# Fitting a nanobody to a Leuconostoc capsid protein

The target is a capsid protein from Leuconostoc, possibly a single domain of it. Its site spans strands and loops, with a charged patch rich in arginine and a nonpolar patch rich in aromatic rings.

Target sequence: MLDNPDESFLIHQIEVSKSELNDYDTQVYLESETIANVRVDEREVYSGSGSQRQNVANATIYIYAFNQPGRVIDDTWLDAKVTFHGKAYLVKSINTYSQVGVDETYSWELGVI

Starting nanobody (VHH): EVKLVESGGGLVQPGGSLRLSCAASGSIFNFNIMGWYRQTPGKQRDLVADIDLNGRTYYGDSVKGRFTISRDNTKNTVYLQMNSLKPEDTAVYYCYGLSKNGVQYWGQGTQVTVSS

A model of the two together, with the target as the first chain:
């Protein structure tokens, strides 16, 4: 099994508001949830090459299942609003990583812009 | 098995310099982030500096301007040049690496002591 990260790595807190469409096909944000003990890395990420180079994230958020009991992060989190240190971001990618030796989630990586 | 091995720690006078090195060995290829934490007895580890695959750096406020982090991706090695050392920099310095899937790896630590 993969080891859990040290507590000194997981010192950040985010506010997350999931996005959905209302009865009028207008985007609305649900009530915010505070998620503590995560890591936010505010370094820009690019993908592609030459004239096709694109900014794909302005930050990466690392969330670990061991300290998030019962949490499910899936495609319903796409376009969620994330607030960190007074900045607002939108979730644009979700990578889910599995634990070793058991059929459980180890971590999620959120790419936000 | 992945191992991170630090070297370069020791005893130095205030105002002196040290250079730490940390080499990754085993089956790991490249860490997304490599860097250094430090710890004094009875306290949590504090982030000193880290550097991503593209060379972008982060420094803790207490070391900014005095410490320089660099990496050599062909050797899977990270370096920390520590200048203008102060007694407050006395700690065990731990190398760390963060893999693509968010797994954290730690070295065994190297003692840095700054004492007049």
């Amino acid at each position: 099994m993969l080891d859990n990260p040290d507590e000194s790595f997981l010192i950040h807190q985010i506010e997350v508001s999931k996005s959905e469409l209302n009865d009028y096909d207008t985007q609305v944000y649900l009530e915010s949830e505070t998620i503590a003990n995560v890591r936010v890395d505010e370094r820009e990420v690019y993908s592609g090459s030459g004239s096709q180079r694109q900014n794909v994230a302005n930050a990466t958020i690392y969330i670990y299942a061991f300290n998030q009991p019962g949490r499910v992060i899936d495609d319903t989190w796409l376009d969620a609003k994330v607030t960190f240190h007074g900045k607002a971001y939108l979730v644009k990618s979700i990578n889910t990583y599995s634990q070793v030796g058991v059929d459980e989630t180890y971590s999620w990586e959120l790419g936000v812009i | 098995e992945v191992k991170l091995v630090e070297s370069g720690g020791g005893l130095v006078q205030p105002g002196g310099s040290l250079r730490l090195s940390c080499a990754a060995s085993g089956s790991i290829f490249n860490f997304n982030i490599m860097g250094w934490y430090r710890q004094t007895p009875g306290k949590q580890r504090d982030l000193v500096a880290d550097i991503d695959l593209n060379g972008r750096t982060y420094y803790g406020d207490s070391v900014k301007g005095r410490f320089t982090i660099s990496r050599d991706n062909t050797k899977n090695t990270v370096y920390l040049q520590m200048n203008s050392l102060k007694p407050e920099d006395t700690a065990v310095y731990y190398c760390y690496g963060l893999s693509k899937n968010g797994v954290q790896y730690w070295g065994q630590g190297t003692q840095v002591t700054v004492s007049s």

Numbering is sequential along each chain, with no antibody scheme applied. Every structure, gain, loss and neutral result here is computed rather than measured. Each candidate edits the running best binder, initially the starting nanobody.

## CDR1 and the nonpolar contacts of CDR3

The binder's I33, in CDR1, only grazes the target's R39, D41 and R43. How is binding affected by I33->W? Very negatively, in the prediction. No reliable pose emerges, so contacts cannot explain the loss, though the bulky indole may crowd this charged patch.

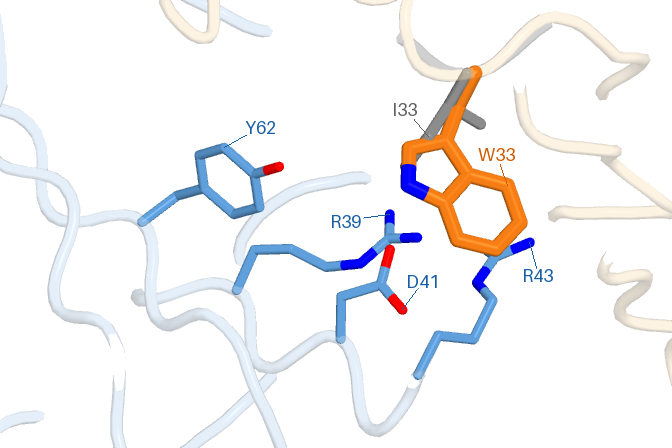
I33->W laid onto the earlier pose, with the old side chain gray, the new one orange, and target R39, D41, R43 and Y62 blue. These views use one predicted model apiece and draw its polar contacts as dashes; some don't hold up in repeat predictions, and the text doesn't count them.

In CDR3, V103 rests against the target's L2 and Y106. How does V103->I alter the interaction? The computed interaction is greatly diminished, and the binder's placement becomes uncertain. Isoleucine adds just one carbon, which suggests there is little spare room here.

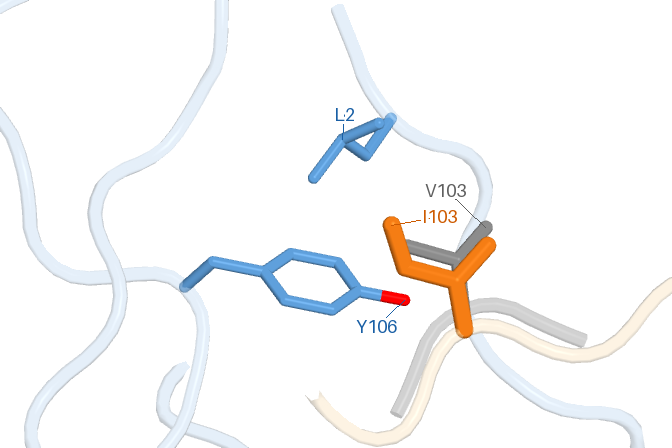
V103->I beside target L2 and Y106.

L98, also in CDR3, lies against the target's F9 and Y62. Which way does L98->I shift affinity? Predicted affinity drops, with no dependable pose. Isoleucine is similarly nonpolar but branches nearer the backbone, so shape probably matters against these rings.

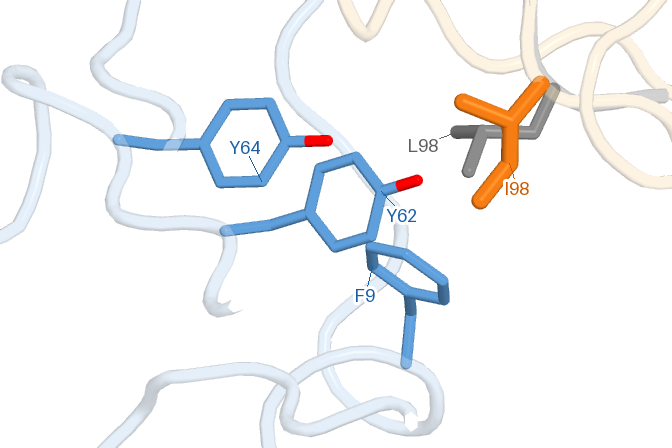
L98->I with target F9, Y62 and Y64.

## CDR2 and CDR3 across both patches

In CDR2, R56 leans on the target's R43 and E44, hydrogen bonding through its own backbone to the former and reaching the backbone of the latter. In CDR3, K100 skims target Y97 and E109, while Q104 covers target P5 and F9 and hydrogen bonds to the backbone of D6. Does R56->G + K100->R + Q104->S improve complementarity? No, modelled binding is far worse, and no pose can be trusted. Shortening two contacting side chains may be costly, but no edit is isolated.

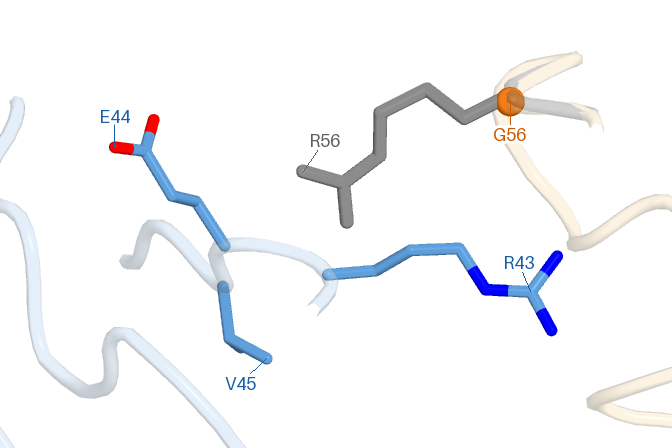
R56->G laid onto the earlier pose, near target R43, E44 and V45.

The binder's L98 still meets the target's F9 and Y62. How is binding affected by L98->H? It is predicted to weaken. The complex is too uncertain to inspect, but a flat, polar imidazole may suit these rings less well than leucine does.

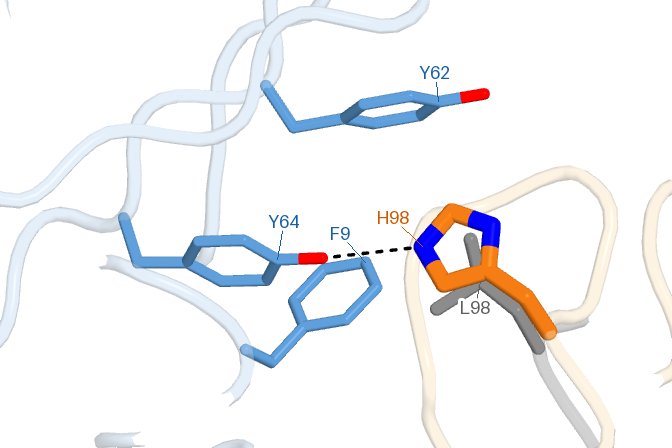
L98->H beside target F9, Y62 and Y64.

I51 in CDR2 makes only faint contact with the target's R43. How does I51->D alter the interaction? It is diminished in the model, with no convincing pose. An acid near arginine might seem attractive, but this position usually faces a nanobody's core, where a charge could unsettle the loop.

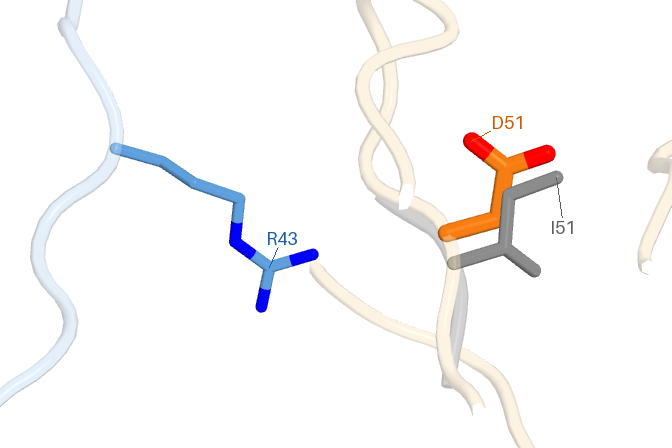
I51->D with target R43.

The binder's D52 and Y58, in CDR2, brush the target's R43. N101 in CDR3 sits against target Y97, and its backbone hydrogen bonds to target S107. In which direction does D52->S + Y58->E + N101->F move affinity? Steeply downward, by prediction, leaving the docking unresolved. Rearranged charges or the added ring could be responsible, and their effects cannot be separated.

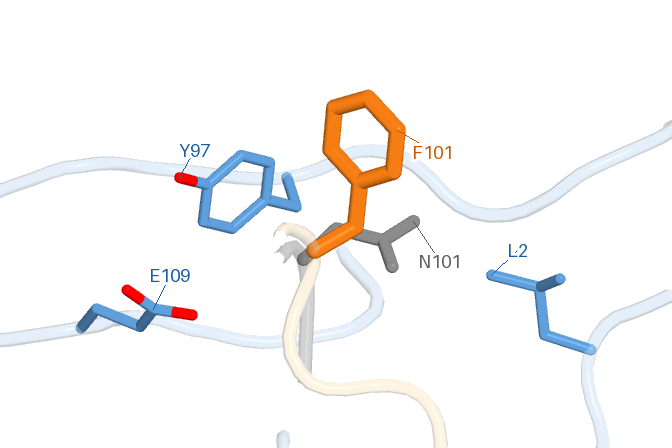
N101->F laid onto the earlier pose, with target L2, Y97 and E109.

D50 in CDR2 forms salt bridges with the target's R39 and R43. The binder's Y58 lightly touches target R43, and Y96 in CDR3 just reaches target R39. Does D50->N + Y58->F + Y96->F improve the fit? No, expected binding worsens sharply, without a credible pose. Neutralizing the arginines' partner is a plausible cause, although the tyrosine hydroxyls disappear too.

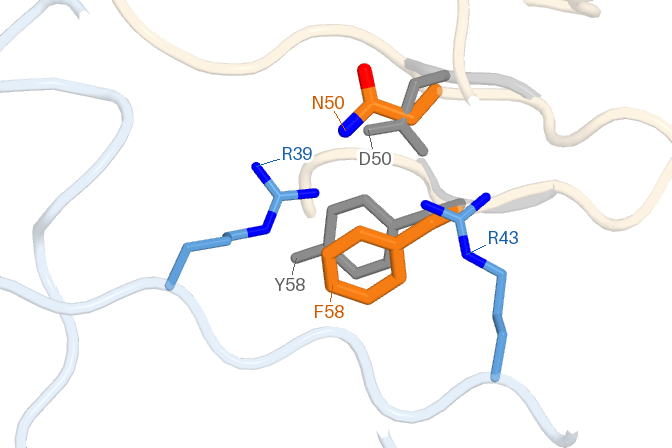
D50->N + Y58->F laid onto the earlier pose, beside target R39 and R43.

Back where the binder's L98 contacts the target's F9 and Y62, how is binding affected by L98->R? Predicted binding suffers badly, more than with isoleucine or histidine. No clear pose results, but burying a long, charged side chain here is probably expensive.

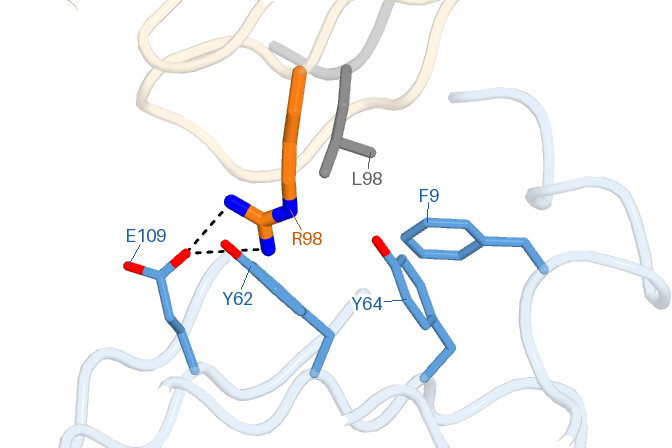
L98->R among target F9, Y62, Y64 and E109.

The starting nanobody remains the running best, with its R56 touching and hydrogen bonding to the target's R43 and E44. How does R56->Q alter the interaction? The computed interaction is enhanced, and this candidate becomes the running best. Q56 keeps the hydrogen bonds and the packing against target R43, but no longer packs against E44. A neutral amide may preserve the polar contact while easing repulsion from the target's arginines.

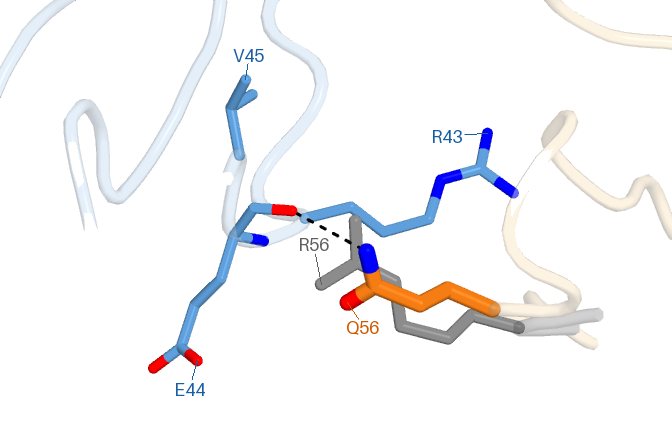
R56->Q beside target R43, E44 and V45.

The binder's I51, D52 and Y58 each graze the target's R43. Which way does I51->W + D52->A + Y58->L shift affinity? Predicted affinity falls a long way. A52 and L58 now press against target R43, while W51 still hardly reaches it. Binder N54 gains a hydrogen bond to the backbone of target E44, and framework Y37 loses contact with target S8. These contacts do not explain so large a loss, though tryptophan might strain the nanobody's core.

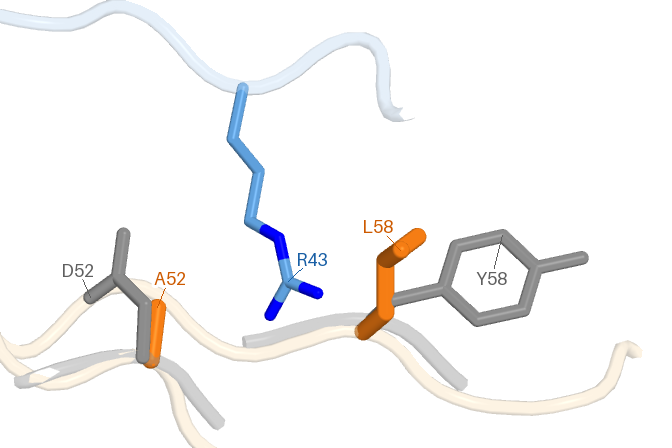
Y58->L + D52->A around target R43.

## CDR3 and the edges of the site

The binder's Q104 lies over the target's P5 and F9 and hydrogen bonds to the backbone of D6. Does Q104->L improve complementarity? Yes, modelled binding improves, and the edit joins R56->Q in the running best. L104 stays against P5 and F9 without the hydrogen bond, and framework W106 stops packing against target D6. A better nonpolar match to proline and phenylalanine seems to outweigh those losses.

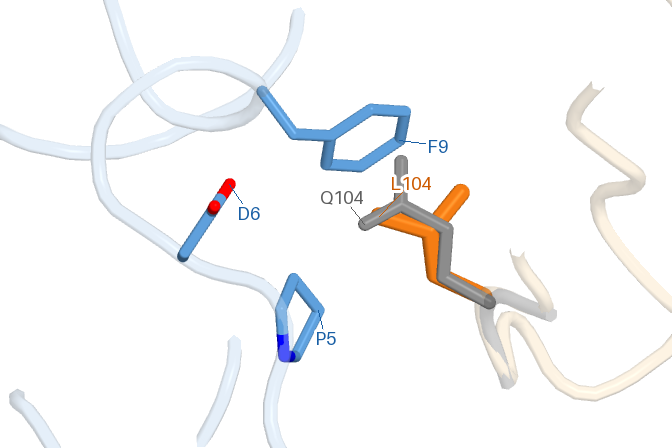
Q104->L with target P5, D6 and F9.

Along CDR3, L98 meets target F9 and Y62, N101 meets target Y97 and bonds to S107, and L104 covers target P5 and F9. How is binding affected by L98->F + N101->W + L104->N? It is computed to be much weaker, and the binder cannot be placed reliably. Larger rings may crowd the site while asparagine weakens the nonpolar match, but the share of each is unknown.

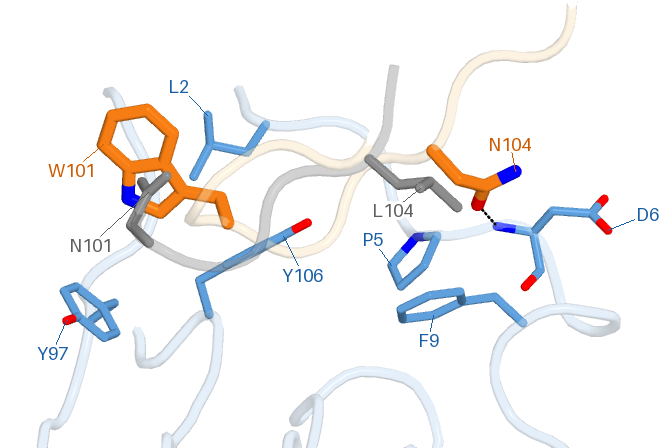
N101->W + L104->N with target L2, P5, D6, F9, Y97 and Y106.

With the binder's N101 against target Y97 and its backbone bonded to target S107, how does N101->L alone alter the interaction? The predicted interaction is diminished, so asparagine stays. Leucine still rests on Y97, but the bond to S107 disappears. A small polar residue may suit this part of the loop better than a larger, greasy one.

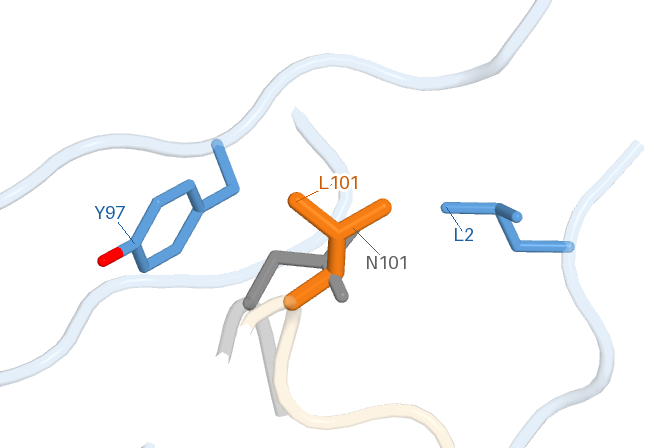
N101->L beside target L2 and Y97.

G102 in CDR3 hydrogen bonds through its backbone to the target's Y64. In which direction does G102->A shift affinity? Neither, really: expected affinity is about the same, and the running best keeps glycine. Alanine retains that bond and adds packing against target Y62, while binder N101 loses its bond to target S107. The gain and loss may cancel.

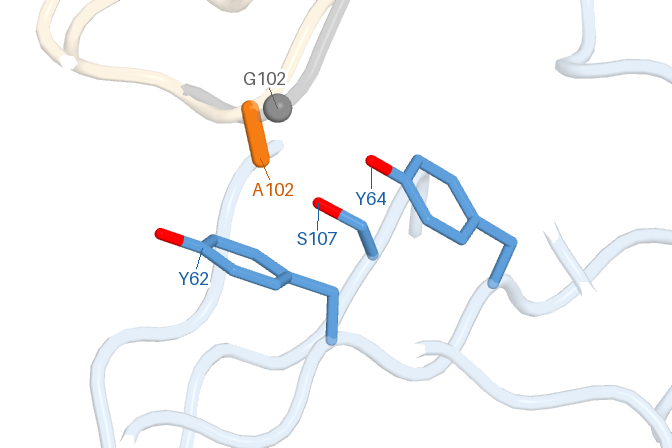
G102->A with target Y62, Y64 and S107.

In the running best, I33 skims the target's D41, R43 and Y62, N54 in CDR2 has no lasting target contact, and G102 bonds to target Y64. Does I33->L + N54->D + G102->A improve complementarity? Yes, predicted binding improves, and all three edits are kept. D54 forms a salt bridge with target R53. A102 nestles against target Y62 and Y64 with its hydrogen bond intact, while L33 only brushes target R39, D41 and R43. The backbone of binder K100 gains a bond to target Y97, as that of N101 loses its bond to S107. Since G102->A alone is neutral, the salt bridge is a plausible contributor, but no candidate isolates it.

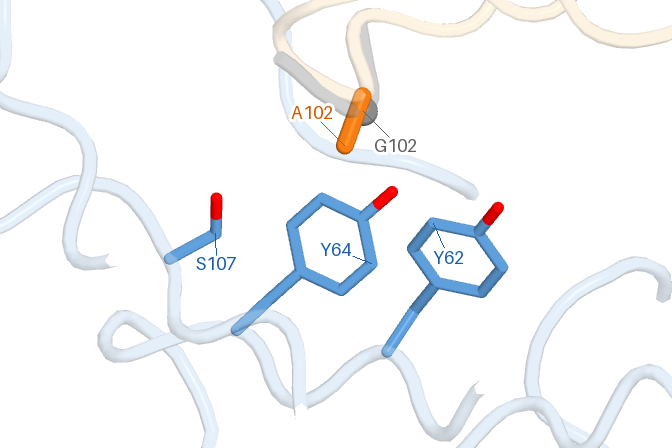
G102->A in the combined candidate, beside target Y62, Y64 and S107.

## The whole interface

The overall best design carries I33->L + N54->D + R56->Q + G102->A + Q104->L. It is predicted to bind far better than the start, with a confidently modelled interface.

Final sequence: EVKLVESGGGLVQPGGSLRLSCAASGSIFNFNLMGWYRQTPGKQRDLVADIDLDGQTYYGDSVKGRFTISRDNTKNTVYLQMNSLKPEDTAVYYCYGLSKNAVLYWGQGTQVTVSS

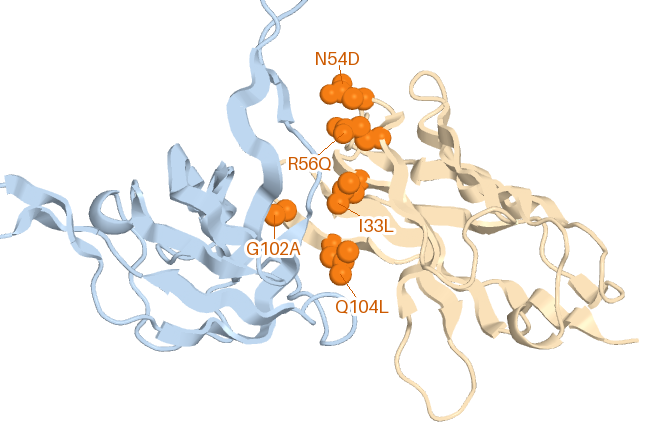
The final complex, with the target pale blue, the binder pale orange, and side chains that differ from the start as orange spheres.

At the charged patch, the predictions favor acids at binder positions 50 and 54, the first facing target R39 and R43 and the second facing R53, although neither position is tested alone. They prefer neutral, hydrogen-bonding glutamine to arginine at 56. The binder's framework adds support, with Y37 bonding to target R39 and Q44 meeting target E7 and S8.

At the nonpolar patch, they favor modest aliphatic side chains on the binder: L98 against target F9 and Y62, V103 against target L2 and Y106, and L104 against target P5 and F9. Binder position 101 fares best as asparagine, and 102 accepts glycine or alanine, keeping its backbone bond to target Y64. The predictions argue against great bulk at 33, an acid at 51, altered branching or polarity at 98, larger nonpolar groups at 101, and even one extra carbon at 103.